Biochemist: The target is UPF0248 protein Arcpr_0226, from Archaeoglobi.

Target sequence: MKIKEILDKFKWHPNYDISKVTVVYIDRPKGFSEIRGDEIEKAGYKFLYLKSGLMIPVHRVVEIRYDKEVVWRKGDVEKQV

Starting nanobody, numbered sequentially along the chain: EVQLVESGGGLVQPGGSLRLSCAASGFTNPIFFMAWFRQAPGKEREGVSGIDNFFDTTYYADSVKGRFTISSDNAKNTVYLQMNSLRPEDTAVYYCARAPLIDAIFPDESLYDYWGKGTLVTVSS

The predicted pose of the binder on its target:
Amino acid sequence: MKIKEILDKFKWHPNYDISKVTVVYIDRPKGFSEIRGDEIEKAGYKFLYLKSGLMIPVHRVVEIRYDKEVVWRKGDVEKQV
Amino acid sequence: EVQLVESGGGLVQPGGSLRLSCAASGFTNPIFFMAWFRQAPGKEREGVSGIDNFFDTTYYADSVKGRFTISSDNAKNTVYLQMNSLRPEDTAVYYCARAPLIDAIFPDESLYDYWGKGTLVTVSS
Repeated sequence: MKIKEILDKFKWHPNYDISKVTVVYIDRPKGFSEIRGDEIEKAGYKFLYLKSGLMIPVHRVVEIRYDKEVVWRKGDVEKQV
Repeated sequence: EVQLVESGGGLVQPGGSLRLSCAASGFTNPIFFMAWFRQAPGKEREGVSGIDNFFDTTYYADSVKGRFTISSDNAKNTVYLQMNSLRPEDTAVYYCARAPLIDAIFPDESLYDYWGKGTLVTVSS
């Protein structure tokens, strides 16, 4: 899954700073929630595992930002433009 | 100030080669996706080549595959287009464009938030 590959690179690659990452996900039924990249303990193929113990299904991720710029959007949502 | 500056255009005979450069400056975030577009006189602008420096993925229009090679030098924030075996139909103004997107559909012009002013390539005998 591309989400794991993106987040792992932001975390481990020396040219990037995971603390500048924001992940936006569907938080039912109330809309969307944001988490910072430094709140993520591990990115899995099916779940993001947060340091708090919360698990977020990867399929609920709709947007990734780096330093306030949107750098990834879920294809179904962005293709209308 | 954010700028994309193309260079390397010129007049060349068919079968010749040119190397275009696109130097990026003023960006505060990493430059993830860069693309070359071209517009020949009387035609719509079209995608030529793109490069994703996040996953190192390269893209080419069918008309240039095997003849053109895109590359990047991230230390200089510069993208290159090596154009070999040039043909008269490659004559156009070549534009460099940037998108902040990791997963871009390279020929979709609406995805790019910054554009250079272009450099002219003329292929003529």

Structural biologist: All structures and binding effects here come from computation rather than measurement.

Biochemist: What does N53L/A99S/D108P do to the nanobody?

Structural biologist: It is predicted to stabilize the complex and becomes the incumbent. In CDR3, Asp108 has no steady contact, whereas Pro108 rests against the target's Glu78. Nearby, the binder's Phe106 gains packing and a backbone hydrogen bond with target Gln80, and in CDR1 Asn29 now meets target Tyr66. Positions 53 and 99 still contribute little directly. Proline may steady the loop, but this variant cannot separate the three mutations.

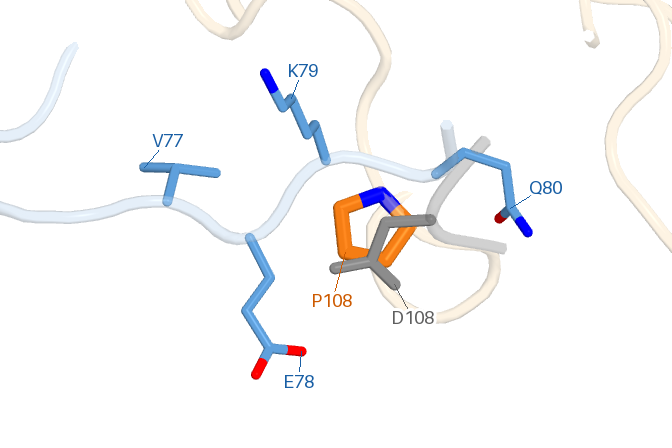
D108P near target Val77, Glu78, Lys79 and Gln80, with the old side chain gray, the new one orange and target residues blue. Dashes in these pictures mark polar contacts in a single prediction; the text counts only contacts that most of the models share.

Biochemist: With those carried forward, what about F106V?

Structural biologist: It is predicted to bind worse. Phe106 lies against Gln80 and Val81 at the target's C-terminal end. Valine keeps only Val81, and the backbone hydrogen bond goes too, suggesting that the ring helps hold the two chains together here.

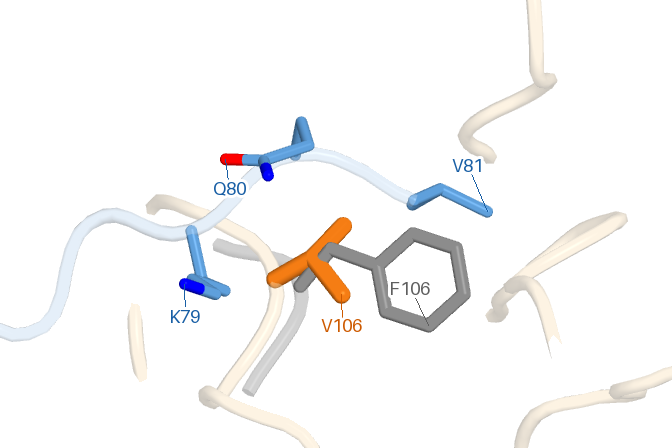
F106V beside target Lys79, Gln80 and Val81.

Biochemist: How does D56E/L101V/P108G fare?

Structural biologist: It comes out far behind in the prediction. CDR3's Leu101 packs against Val71 on a target strand, which the shorter valine only grazes. Gly108 loses target Glu78, Phe106 lets go of Gln80, and CDR2 position 56 loses a faint contact with target Lys9. Shorter reach and a looser loop could both contribute.

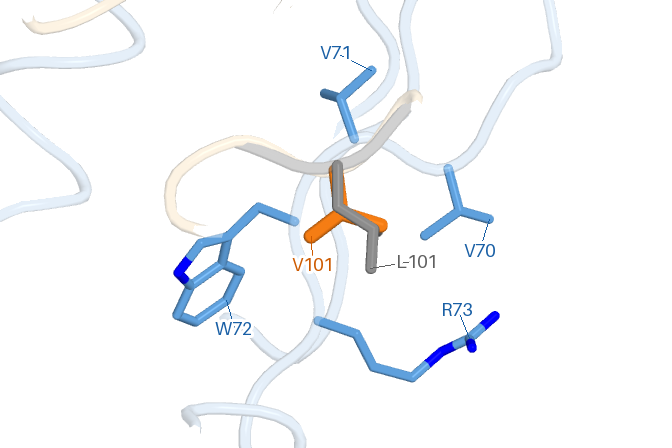
L101V beside target Val70, Val71, Trp72 and Arg73.

Biochemist: And P100I/L101P/P107G?

Structural biologist: That is predicted to be severely damaging. In the incumbent, Pro100 and Leu101 sit against target Glu69 and Val71, while Pro107 brushes the target's tail. The variant has no reliable placement, so there are no new contacts to read. Removing and adding prolines may reshape CDR3.

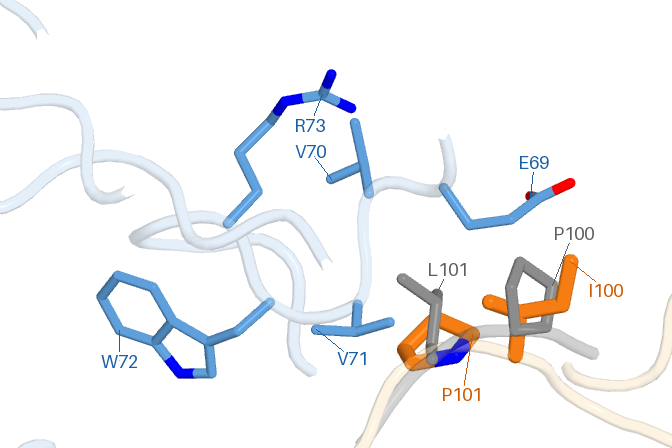
P100I and L101P along the target's Glu69 to Arg73.

Biochemist: What happens with F54Y alone?

Structural biologist: It is predicted to destabilize the complex greatly. CDR2's Phe54 nestles among target Ile6, Lys9, Phe10 and Tyr16, and its backbone hydrogen-bonds to Lys9. With tyrosine, the model finds no convincing arrangement. Only a hydroxyl is added, so this largely nonpolar site seems particular about size and polarity.

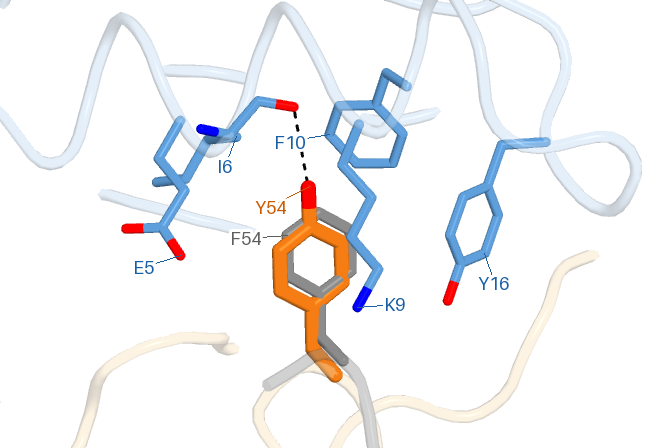
F54Y among target Glu5, Ile6, Lys9, Phe10 and Tyr16.

Biochemist: What about F54W/L101G/D103N?

Structural biologist: The prediction puts it far behind, with its position on the target uncertain. It changes the ring at 54, removes the side chain covering target Val71, and neutralizes CDR3's Asp103, which forms a salt bridge with target Lys2 in the incumbent. Any of these could be costly.

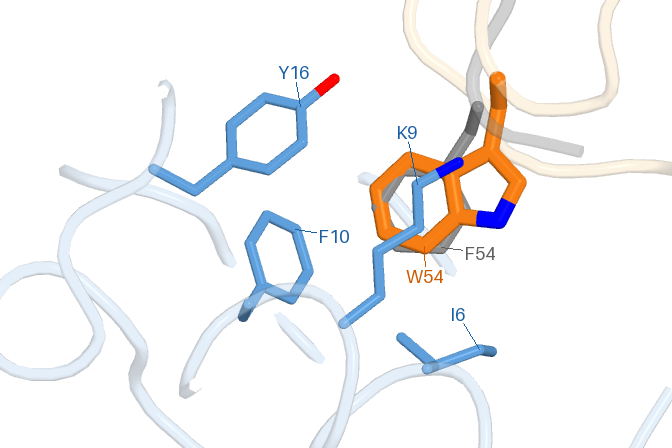
F54W among target Ile6, Lys9, Phe10 and Tyr16.

Biochemist: How does F106T compare with the incumbent?

Structural biologist: It is predicted to be deleterious. Threonine only skims target Gln80 and Val81, without phenylalanine's backbone hydrogen bond, and the binder's Asn29 slips off target Tyr66. Like valine, it is small and branched, and probably cannot cover the same surface.

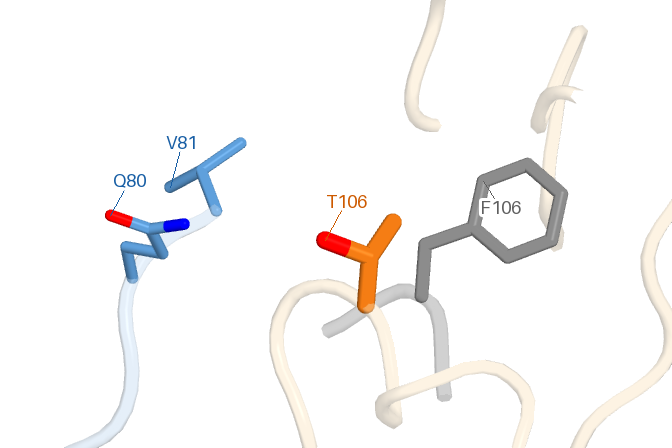
F106T beside target Gln80 and Val81.

Biochemist: And F55Y/P100S/E109R?

Structural biologist: It is predicted to bind much worse. CDR2's Phe55 lies on the target helix at Lys2, Glu5 and Ile6, but tyrosine keeps just a glancing contact with Ile6. Arg109 loses the backbone hydrogen bond Glu109 makes to target Gln80, and Phe106 stops packing there. Ser100 stays on target Glu69 and adds a hydrogen bond to Val70's backbone, which apparently cannot compensate.

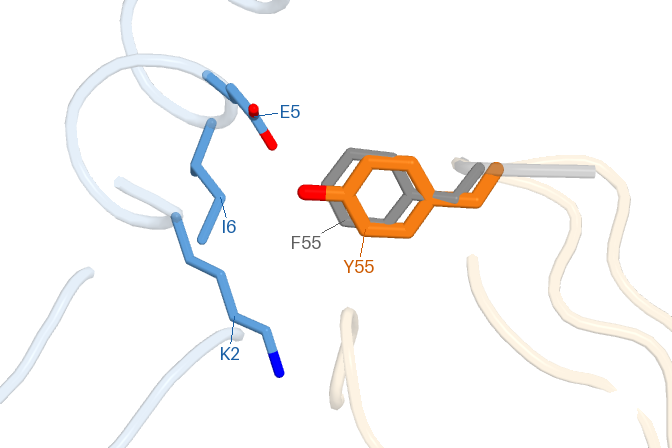
F55Y beside target Lys2, Glu5 and Ile6.

Biochemist: What does F54Y/D103N/L111F give?

Structural biologist: A variant predicted to be strongly deleterious. Tyr54 does settle here, hydrogen-bonding to the backbone of target Ile6, but it no longer packs against that residue. Asn103 trades the Lys2 salt bridge for contact with target Trp72 and Val77. Phe111 reaches target Asp76 and Val77, while Phe106 loses Gln80. New contacts need not repay lost ones, and F54Y is already damaging alone.

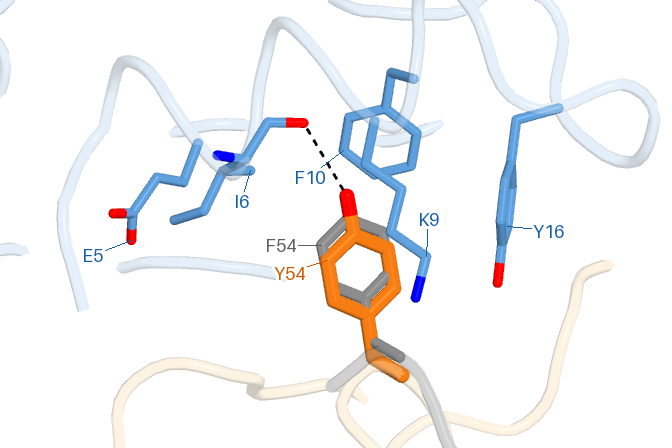
F54Y with target Glu5, Ile6, Lys9, Phe10 and Tyr16.

Biochemist: What about L111E?

Structural biologist: It is predicted to be advantageous and takes over as the incumbent. CDR3's Leu111 hardly reaches target Val77, whereas glutamate forms a salt bridge with target Arg73. An underused hydrophobic side chain gives way to a complementary charge, which likely explains the gain.

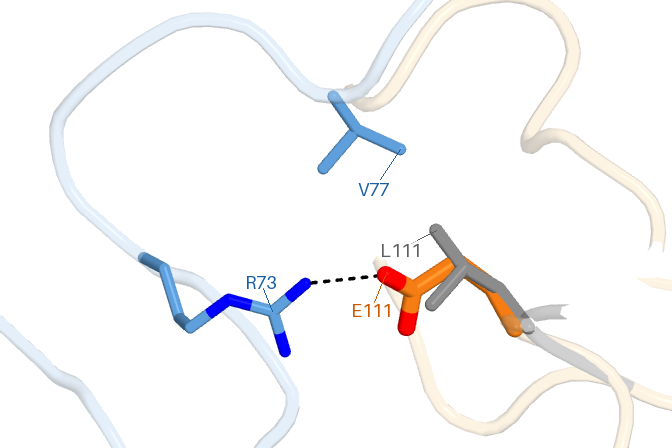
L111E near target Arg73 and Val77.

Biochemist: On that background, what does P108D do?

Structural biologist: Restoring the original aspartate is predicted to destabilize the complex. Pro108 rests on target Val77 and Glu78, while aspartate finds no lasting partner. CDR1 also loses contacts, Asn29 with target Asp67 and Phe32 with target Tyr66. This isolates a benefit of proline, perhaps from rigidity, packing or avoiding a negative charge near Glu78.

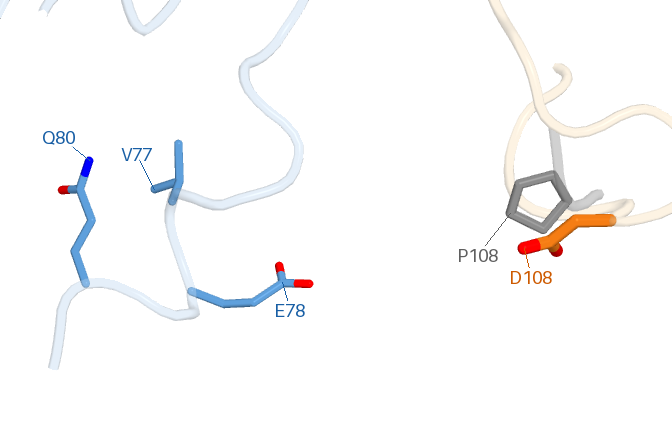
P108D near target Val77, Glu78 and Gln80.

Biochemist: And I102P?

Structural biologist: It is predicted to be highly damaging. CDR3's Ile102 touches target Ile6, Phe10 and Val71, and pairs with Val71 through a backbone hydrogen bond. The proline variant cannot be placed with confidence. Proline lacks an amide hydrogen and restricts the backbone, so it plausibly disrupts that pairing as well as the packing.

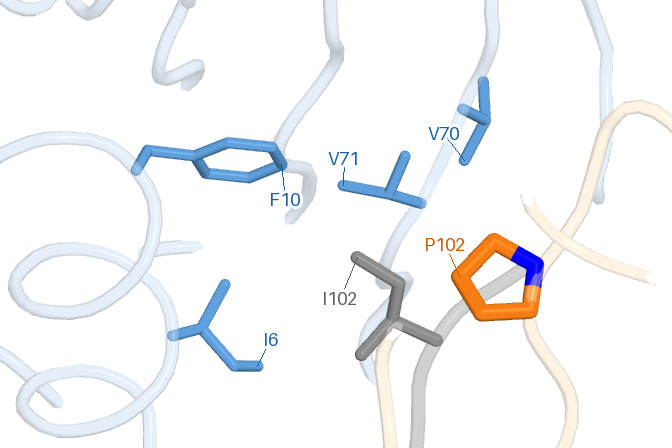
I102P beside target Ile6, Phe10, Val70 and Val71.

Biochemist: How does F32N/F54Y/F106H turn out?

Structural biologist: Far behind the incumbent in the prediction. CDR1's Phe32 spans target Phe10, Tyr16, Tyr66 and Val71, a hydrophobic patch that small, polar asparagine scarcely reaches. Tyr54 again exchanges Ile6 packing for a hydrogen bond, and His106 loses target Gln80. Asn29 shifts its hydrogen bonding from target Asp67 to Glu69. All three replacements are more polar, though their individual costs are unresolved.

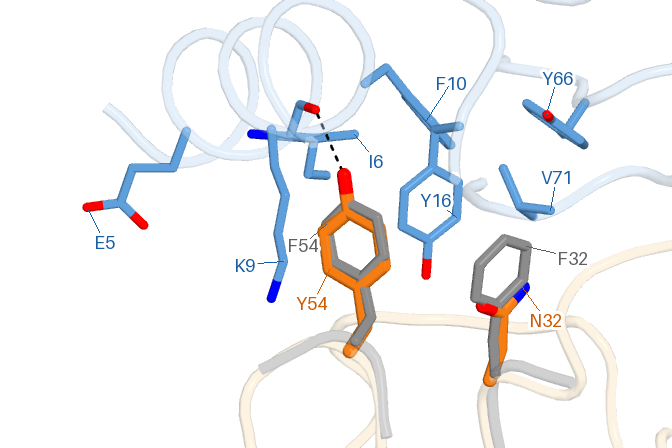
F54Y and F32N among target residues including Ile6, Phe10, Tyr16, Tyr66 and Val71.

Biochemist: What about L53V/A104Y/E109P?

Structural biologist: It is predicted to be beneficial and is the new incumbent. The contacts do not explain why. None of the new residues touches the target steadily, position 53 loses its slight contact with target Tyr16, position 109 loses its hydrogen bond to Gln80, and Ile102 leaves Phe10. Pro109 might stiffen CDR3, but that is conjecture.

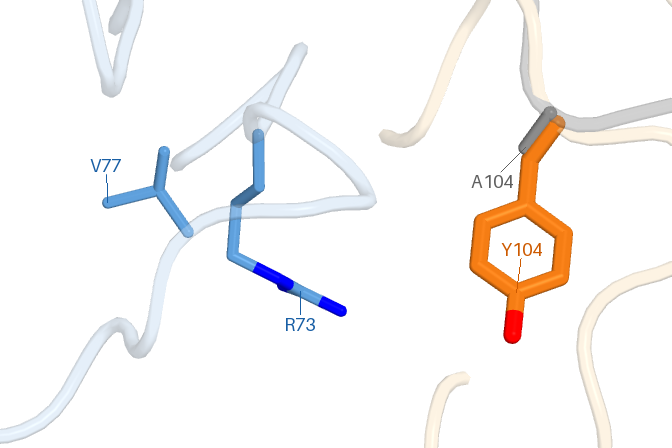
A104Y with target Arg73 and Val77.

Biochemist: From there, what does F54A/I102L/E111V do?

Structural biologist: It is predicted to bind far worse. The nanobody shifts, and Ala54 touches target Lys9, His13 and Tyr16 but misses Ile6 and Phe10. Val111 cannot form the Arg73 salt bridge, and Phe55 and Asp103 lose packing on target Ile6 and Lys2, respectively. Leu102 preserves the Val71 pairing and reaches Phe10, so the other two mutations are likelier causes.

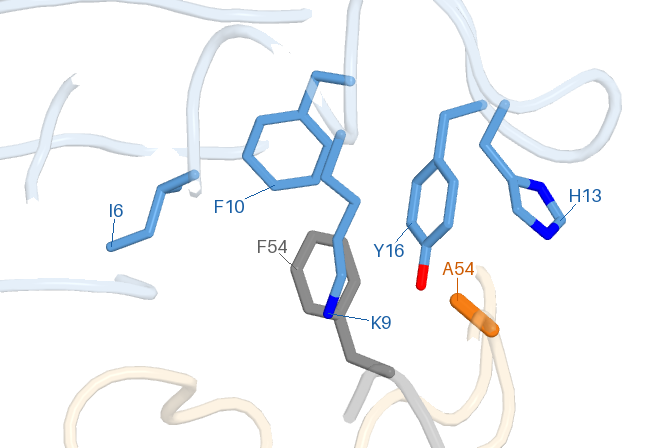
F54A among target Ile6, Lys9, Phe10, His13 and Tyr16.

Biochemist: And N29A/R98I/D103S?

Structural biologist: That is predicted to destabilize the complex substantially. Ala29 loses asparagine's hydrogen bonds to target Asp67 and Glu69. In CDR3, Ile98 loses arginine's salt bridge to Glu69, and Ser103 loses aspartate's bonds to target Lys2 and Trp72. The nanobody moves, also breaking the bridge from Glu111 to Arg73. Together, these polar contacts seem to fix its orientation.

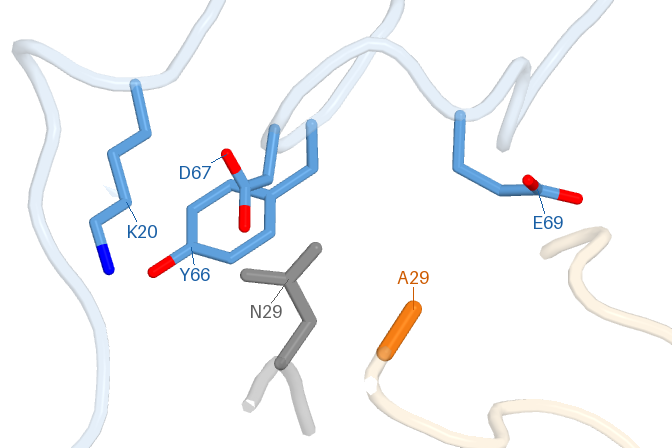
N29A near target Lys20, Tyr66, Asp67 and Glu69.

Biochemist: How about F55W/Y104I/E111S?

Structural biologist: It comes out a long way behind in the prediction. Where Phe55 touches target Lys2 and Ile6, tryptophan lies across Glu5, Ile6 and Lys9. Position 104 still has no steady partner, and Ser111 gives up the Arg73 salt bridge. That loss is a plausible cause, though the bulkier ring may contribute.

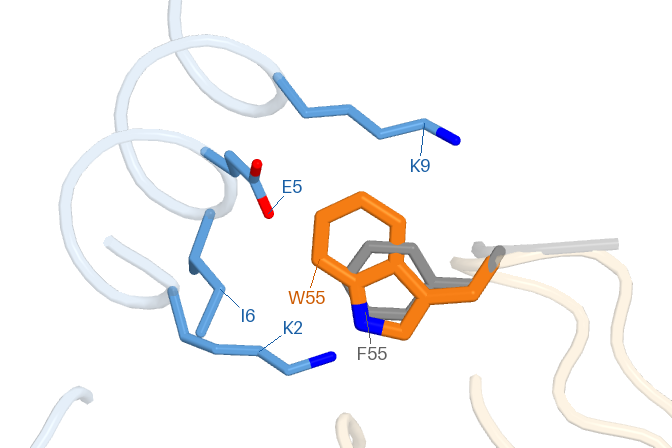
F55W beside target Lys2, Glu5, Ile6 and Lys9.

Biochemist: What does F54L/R98N/L101V do?

Structural biologist: It is predicted to be very damaging, and no dependable bound arrangement emerges. It removes the ring at 54, the charge facing target Glu69, and some of Leu101's reach toward target Val71 and Arg73. Their separate effects cannot be read.

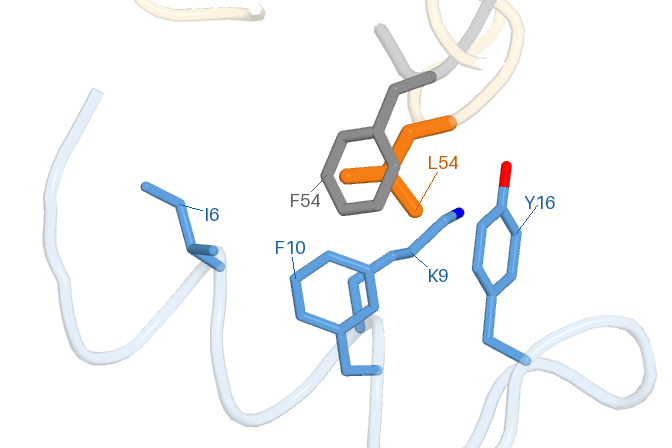
F54L among target Ile6, Lys9, Phe10 and Tyr16.

Biochemist: Which design is best overall?

Structural biologist: The incumbent, N53V/A99S/A104Y/D108P/E109P/L111E relative to the start. It is predicted to bind far better than the starting nanobody, with a confidently modelled interface.

Final sequence: EVQLVESGGGLVQPGGSLRLSCAASGFTNPIFFMAWFRQAPGKEREGVSGIDVFFDTTYYADSVKGRFTISSDNAKNTVYLQMNSLRPEDTAVYYCARSPLIDYIFPPPSEYDYWGKGTLVTVSS

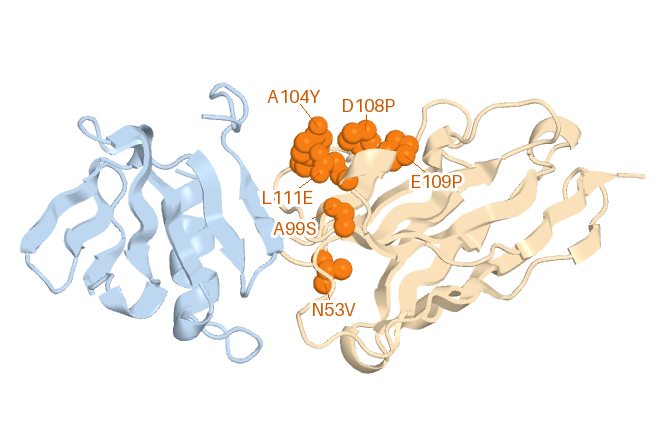
The final complex, with the target pale blue, the binder pale orange and side chains that differ from the start as orange spheres.

Biochemist: What does this target want from a binder?

Structural biologist: The predictions favor hydrophobic coverage of the target's Ile6, Phe10, Tyr16, Tyr66 and Val71. The binder supplies phenylalanines at 32, 54 and 55, Pro30, Leu101 and Ile102, whose backbone pairs with Val71. Around that core they favor matched polar groups: Asn29 at target Asp67 and Glu69, Arg98 at Glu69, Asp103 at Lys2 and Trp72, and Glu111 at Arg73. They also favor Phe106 and Pro108, although their contacts with the target's tail are not steady features of the final model.

Single mutations give the clearest evidence, for Phe54, Ile102, Phe106, Pro108 and Glu111. The other preferences rest on contacts and combined changes. The predictions argue against tyrosine at 54, proline at 102, small branched residues at 106 and aspartate at 108, and more tentatively against shortening Leu101 or removing the paired charges.